The target is a bacterial transglutaminase.

Target sequence: MSVPIYLLPATFIDSDAANVGAYAYETTLGIEDDIDRIIALYRRIRDDIPYTPYLDYNDPQVFKASWALEEGIGFCISKAALLAACARALGIPARLGFADVRNHMTSARLRQFVGGDVMRWHAFAELFLKGKWVKATPAFNIGLCEKFGIKPLEFNGTEDSIFHPFTQDGQQHMDYIRERGSFSDVPLDHIMTCFRAECPQIFNSAFVQGDFAAEGAAEAKAS

Starting nanobody (numbered sequentially, not by an antibody scheme): QVQLQESGGGLVQAGGSLRLSCTTSGRTDSLVANSWFRQAPGEEREFVGAIKLKKGITYYADSVKGRFTISRDNAKNTFYLQMNSLKTEDTAVYYCAATGFATGIDDESKYFYWGQGTQVTVSS

A model of the two together, with the target as the first chain:
Amino acid sequence: MSVPIYLLPATFIDSDAANVGAYAYETTLGIEDDIDRIIALYRRIRDDIPYTPYLDYNDPQVFKASWALEEGIGFCISKAALLAACARALGIPARLGFADVRNHMTSARLRQFVGGDVMRWHAFAELFLKGKWVKATPAFNIGLCEKFGIKPLEFNGTEDSIFHPFTQDGQQHMDYIRERGSFSDVPLDHIMTCFRAECPQIFNSAFVQGDFAAEGAAEAKAS
Amino acid sequence: QVQLQESGGGLVQAGGSLRLSCTTSGRTDSLVANSWFRQAPGEEREFVGAIKLKKGITYYADSVKGRFTISRDNAKNTFYLQMNSLKTEDTAVYYCAATGFATGIDDESKYFYWGQGTQVTVSS
């Protein structure tokens, strides 16, 4: 039987927001197959909304799907929430998965911001497609990947699209440290408790003025 | 769906003023930004200016800053382009456009909905 909670609007996966609904509809206009719809949404969300880790995490709005559309920027959680919200608006069950991962897309400034090379509560969307849950990670836009010398993640709708990055030389430097599970909405209280304890610099608003794409270009040059 | 209709175009002498209107209808609560683009004969369509609807923040191409102003009348679902100190190079077909997201407000490919255009001709 269906799992209705994964079809319902939520606080951060706000699939009933008017701009979310319009974005989902216009992106998938003329596409009837659900896998093809999610592929189209994945590519648009990945590349239309530049990734930045340097958001004001004192403001819970930065975790909302509709806010990412309205402001035109996002990070792993809000972009995954947007894909899930668009899927729900189209009647496709969707939820969020979280894990702690060793981050290969990093810089000296990002390491100061997060307190190391571990990204806690890294998010991906889970879409229920043709009878199974498939993971999709729309976080890193193609332009940002180019600046870091990293291959952008693709999504084919049938296999998990998760963080299996290779550097330009093809070596894998990705560790999954901890799976945190699947959630019907962004578990903000859990995330904020963790960030306050483990990554307190993430609340330092001086970092909001950072330019992660420029840092990526500088990192690629130094290698 | 959203429909847009421009009006207010015409012939005006250089140095003069003209106000264009764009009336929106349909699912206007889905919109995040409205914009104006223009296309002169033989040229590519170019960005003129935009307004982000929530905060009312406006953006202008360098070629029109200080001369053109975008404003809204929420009661009439209408937004305007006030064009002052018009120059002959402002001659173009002017299009209003609308979109449900805010990235690339000067990129015509990001706009979902378009009007049919209104001619502005600035004579010397």

All structures and binding effects described here are computed by a model, and none is measured in a laboratory.

## Round 1: position 54

What does p.Lys54His, in the binder's CDR2, do to computed binding?

Prediction: It goes down sharply, and the starting design remains the template, the best design so far. Lys54 rests against target Glu70 and forms a salt bridge with it, whereas the histidine variant cannot be placed reliably. A shorter, mostly neutral side chain probably suits this acidic spot poorly.

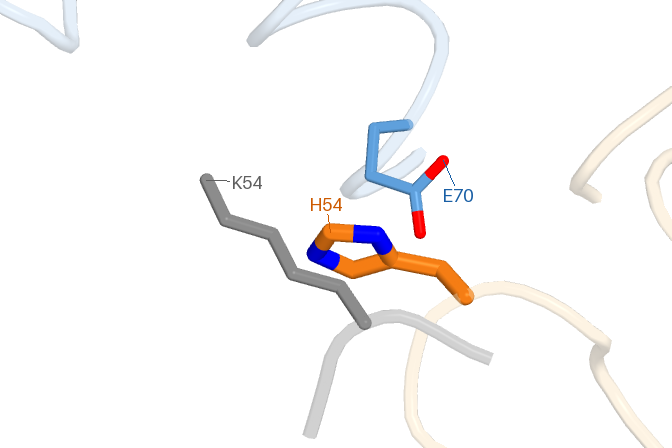
The p.Lys54His swap, with the old side chain in gray, the new one in orange and target Glu70 in blue. Throughout, dashed lines are the polar contacts of just the one model drawn; the text goes by what most predictions agree on, which may be fewer bonds.

## Round 2: position 112

How does the binder fare with p.Phe112Asn in CDR3?

Prediction: The calculation strongly disfavors it, so Phe112 stays. Its ring lies against target Tyr23 and Glu26, and with asparagine the model finds no dependable binding arrangement. A small polar amide likely cannot replace that broad packing surface.

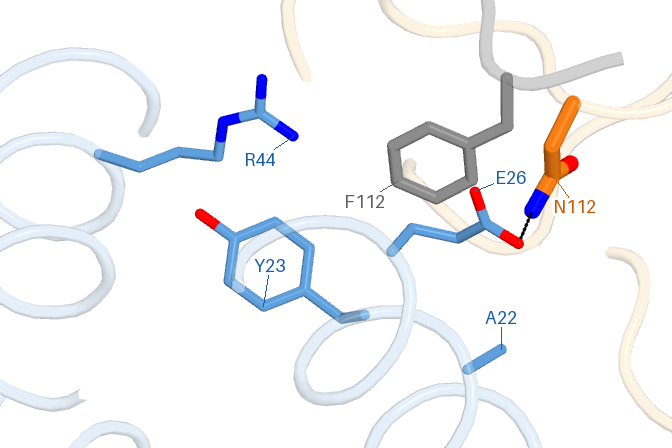
The p.Phe112Asn swap beside target Ala22, Tyr23, Glu26 and Arg44.

## Round 3: position 110

Is p.Lys110Asn, in the binder's CDR3, expected to enhance or reduce affinity?

Prediction: It is expected to reduce affinity and is dropped. Lys110 forms a salt bridge with target Asp48, which neutral asparagine cannot do. That loss is a plausible cause, although the variant's placement is too uncertain to show its contacts.

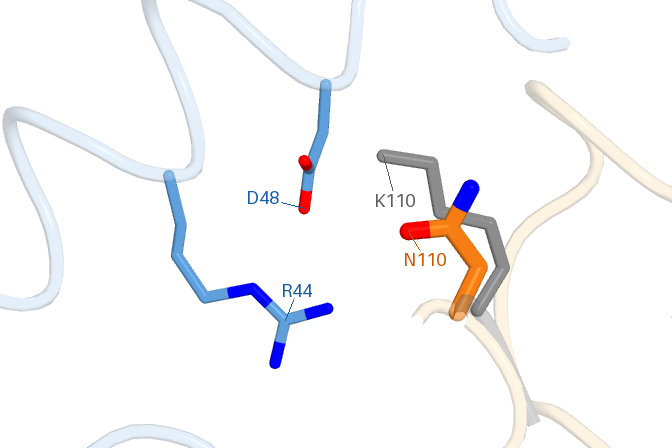
The p.Lys110Asn swap with target Arg44 and Asp48.

## Round 4: position 103

What follows when p.Thr103Ser removes a methyl group from the binder's CDR3?

Prediction: Computed binding goes up, and this variant becomes the template. Thr103 hydrogen-bonds to the backbone of target Asp48 and Gly72 and touches Asp48 and Pro50. Serine keeps only the bond to Asp48 and settles against Gly72, while binder Ala102 gains contact with target Glu71. The smaller side chain may let the loop seat more comfortably.

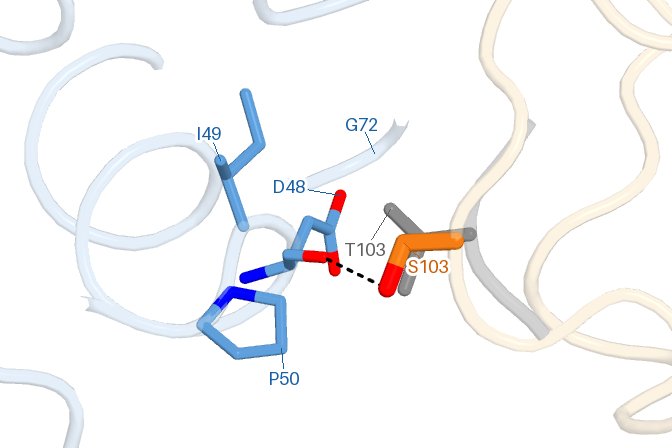
The p.Thr103Ser swap among target Asp48, Ile49, Pro50 and Gly72.

## Round 5: position 113

Where does p.Tyr113Trp, in the binder's CDR3, stand against the template?

Prediction: The two come out about level, and Tyr113 is retained. Both side chains lean on target Glu26 and hydrogen-bond to it. Tryptophan also reaches target Ala22, but the added contact brings no evident benefit.

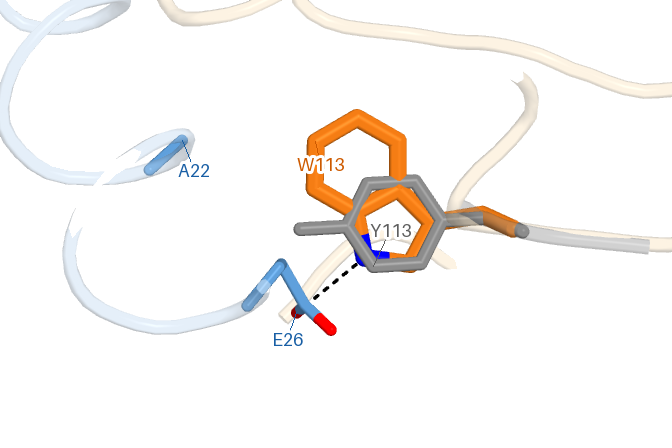
The p.Tyr113Trp swap next to target Ala22 and Glu26.

## Round 6: position 54

How does the calculation treat p.Lys54Asn in the binder's CDR2?

Prediction: The swap is disfavored, and the template keeps lysine. Asparagine still touches target Glu70, but replaces the salt bridge with hydrogen bonds to Glu70 and Glu71. Together with the histidine result, this suggests that the acidic pair prefers a positive partner.

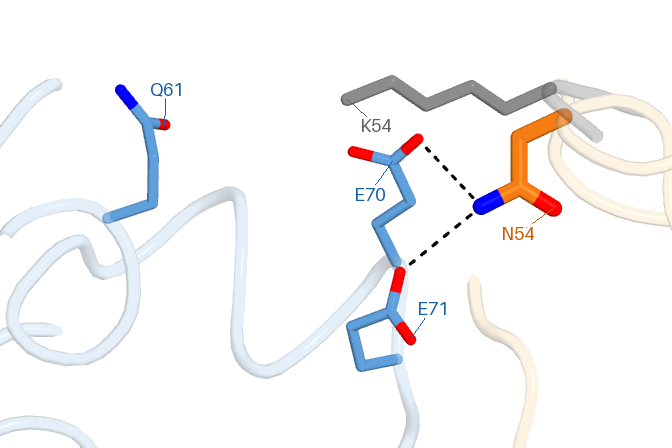
The p.Lys54Asn swap with target Gln61, Glu70 and Glu71.

## Round 7: position 29

What is the effect of p.Asp29Tyr in the binder's CDR1?

Prediction: The variant comes out far behind and is set aside. Asp29 sits against target Ala18, in a helix, while the tyrosine variant has no trustworthy modelled position. Added bulk or lost charge could matter, but the contacts do not settle the cause.

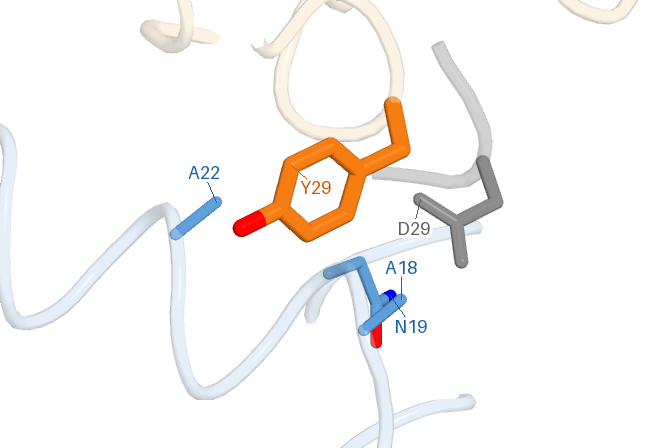
The p.Asp29Tyr swap near target Ala18, Asn19 and Ala22.

## Round 8: position 102

Which way does computed binding move with p.Ala102Leu in the binder's CDR3?

Prediction: It goes down steeply, so Ala102 remains. Leucine preserves the main-chain hydrogen bond with target Leu69 and the contact with Glu71, and adds contact with Glu70. Meanwhile, binder Ser103 shifts its packing from target Gly72 to Asp48. The larger side chain may push the loop out of its preferred fit.

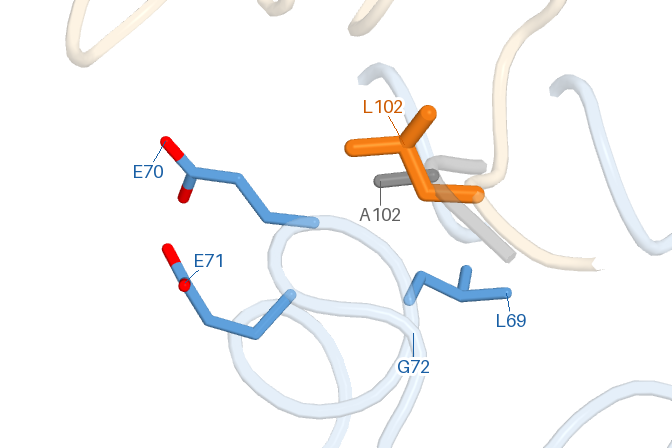
The p.Ala102Leu swap alongside target Leu69, Glu70, Glu71 and Gly72.

## Round 9: position 52

What happens when p.Lys52Arg exchanges one positive residue for another in the binder's CDR2?

Prediction: The swap is expected to enhance affinity greatly and joins the template. Lys52 only grazes target Glu71, whereas arginine forms a salt bridge with it and hydrogen-bonds to the backbone of Glu70. Its longer reach and branched tip probably allow both interactions at once. The gain comes even though binder Lys54 loses its salt bridge with target Glu70.

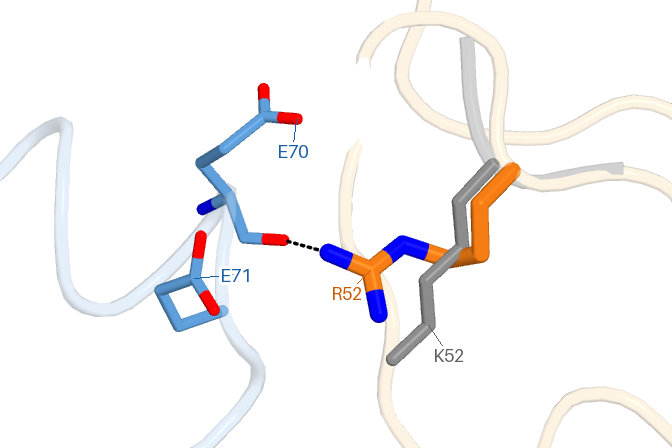
The p.Lys52Arg swap beside target Glu70 and Glu71.

## Round 10: position 30

Does p.Ser30Lys, in the binder's CDR1, come out ahead or behind?

Prediction: It falls far behind, leaving the template unchanged. Ser30 lies against target Ala18, and the lysine variant yields no reliable complex. A long, charged side chain may be hard to accommodate so close to this helix.

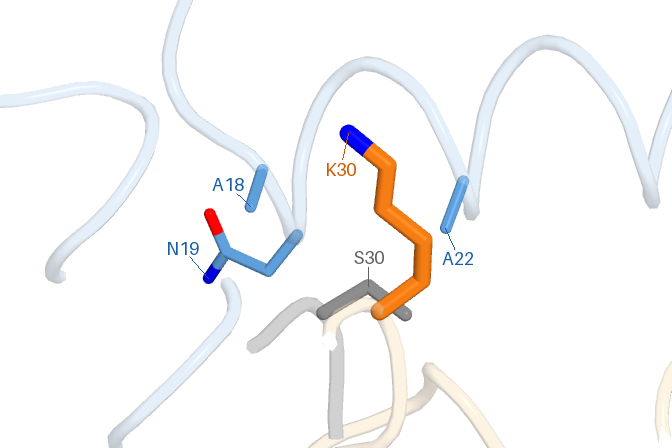
The p.Ser30Lys swap with target Ala18, Asn19 and Ala22.

## Round 11: position 100

How does the design respond to p.Gly100Pro in the binder's CDR3?

Prediction: The calculation strongly favors the swap, which is carried forward. Glycine scarcely reaches target Asn19 and Leu69, while proline's ring fits against Asn19, Ala22 and Tyr23. Binder Phe112 also gains contact with target Arg44, and binder Gln1 loses contact with target Tyr25. Proline likely fills space along the helix and may stiffen the loop in a useful shape.

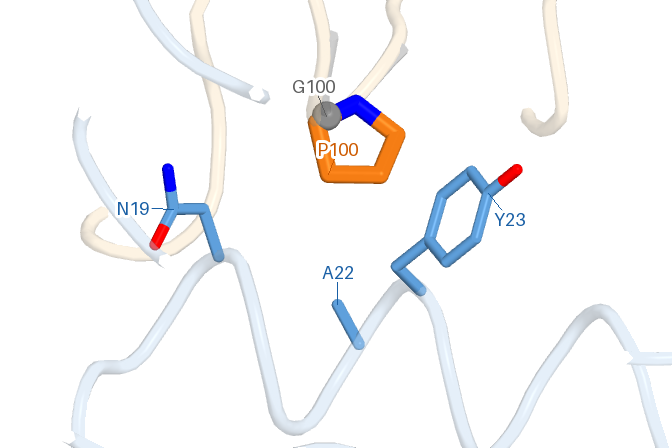
The p.Gly100Pro swap next to target Asn19, Ala22 and Tyr23.

## Round 12: position 110

What does the model make of p.Lys110Tyr in the binder's CDR3?

Prediction: Computed binding goes down heavily, and lysine is kept. In the template, Lys110 both touches target Asp48 and pairs with its charge. How the tyrosine variant would sit is uncertain. Since both neutral replacements fare worse, the positive charge probably matters here.

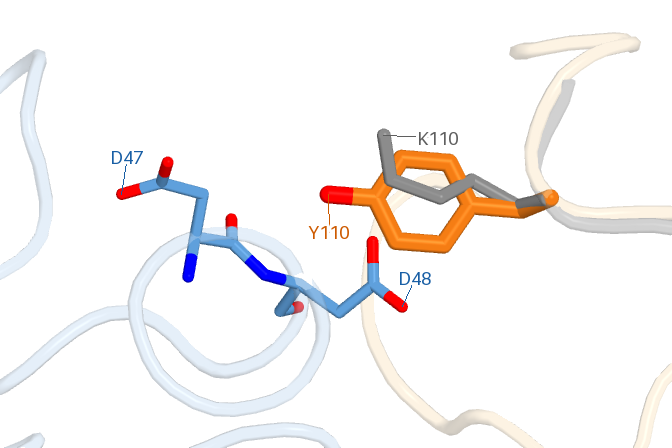
The p.Lys110Tyr variant laid onto the template's pose, with target Asp47 and Asp48.

## Round 13: position 101

What comes of exchanging rings with p.Phe101His in the binder's CDR3?

Prediction: The swap is expected to reduce affinity substantially and is not adopted. Phe101 nestles among target Tyr23, Asp48 and Leu69, but the model cannot position the histidine variant with confidence. This site appears to prefer a hydrophobic ring to a smaller, more polar one.

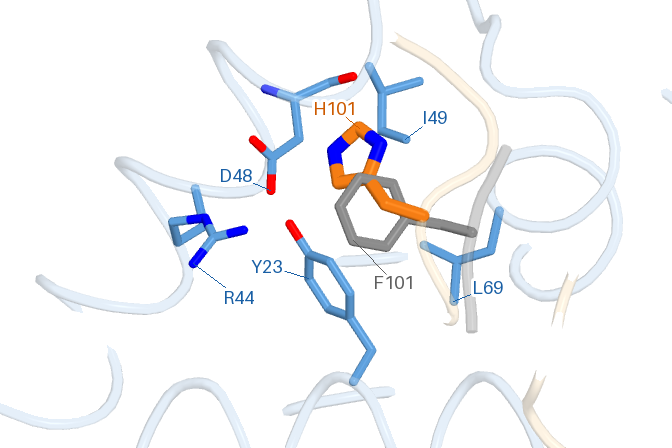
The p.Phe101His variant superimposed on the template's pose, with target Tyr23, Arg44, Asp48, Ile49 and Leu69.

## Round 14: position 113

How does p.Tyr113Lys, in the binder's CDR3, compare with the template?

Prediction: It comes out behind, so tyrosine stays. Lysine forms a salt bridge with target Glu26 in place of tyrosine's packing and hydrogen bond, and binder Gln1 regains contact with target Tyr25. Given that tryptophan is tolerated, an aromatic hydrogen-bond donor seems more useful here than an opposite charge.

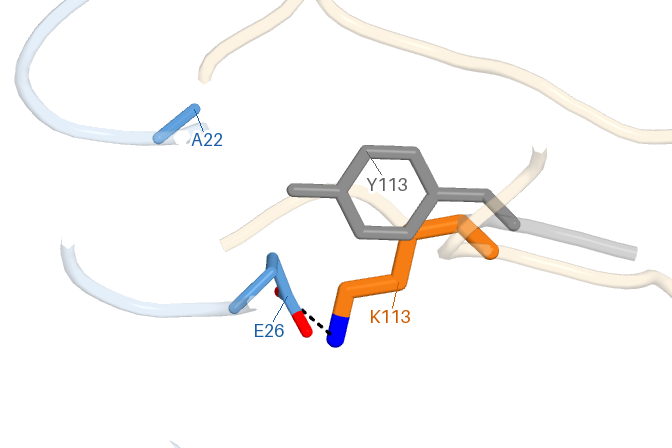
The p.Tyr113Lys swap near target Ala22 and Glu26.

## The best design

The overall best carries p.Lys52Arg/p.Gly100Pro/p.Thr103Ser. It comes out far ahead of the start in the prediction, and its interface is modelled with confidence.

Final sequence: QVQLQESGGGLVQAGGSLRLSCTTSGRTDSLVANSWFRQAPGEEREFVGAIRLKKGITYYADSVKGRFTISRDNAKNTFYLQMNSLKTEDTAVYYCAATPFASGIDDESKYFYWGQGTQVTVSS

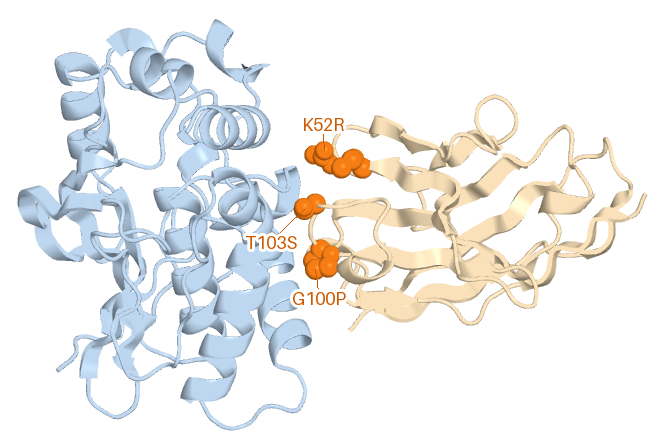
The whole final complex, with the target in pale blue, the binder in pale orange and the side chains of p.Lys52Arg/p.Gly100Pro/p.Thr103Ser as orange spheres.

## What this target wants

The predictions favor a binder whose CDR3 presents rings to the helical surface around target Tyr23: proline at 100, phenylalanine at 101 and 112, and tyrosine or tryptophan at 113 to hydrogen-bond with target Glu26. Small residues are preferred where the binder meets the target's backbone, with binder Ala102 bonding to target Leu69 and binder Ser103 to target Asp48.

They also favor positive side chains at two acidic sites. Binder Lys110 pairs with target Asp48. In CDR2, Arg52 and Lys55 form salt bridges with target Glu71, while binder Lys54 and CDR1's Val32 rest against target Glu70.

The calculations argue against neutral replacements for binder Lys54 or Lys110, polar replacements for the two phenylalanines, lysine at 113, and bulkier residues at 29, 30 or 102. An added contact or salt bridge does not by itself raise predicted affinity, so each needs weighing against what it displaces.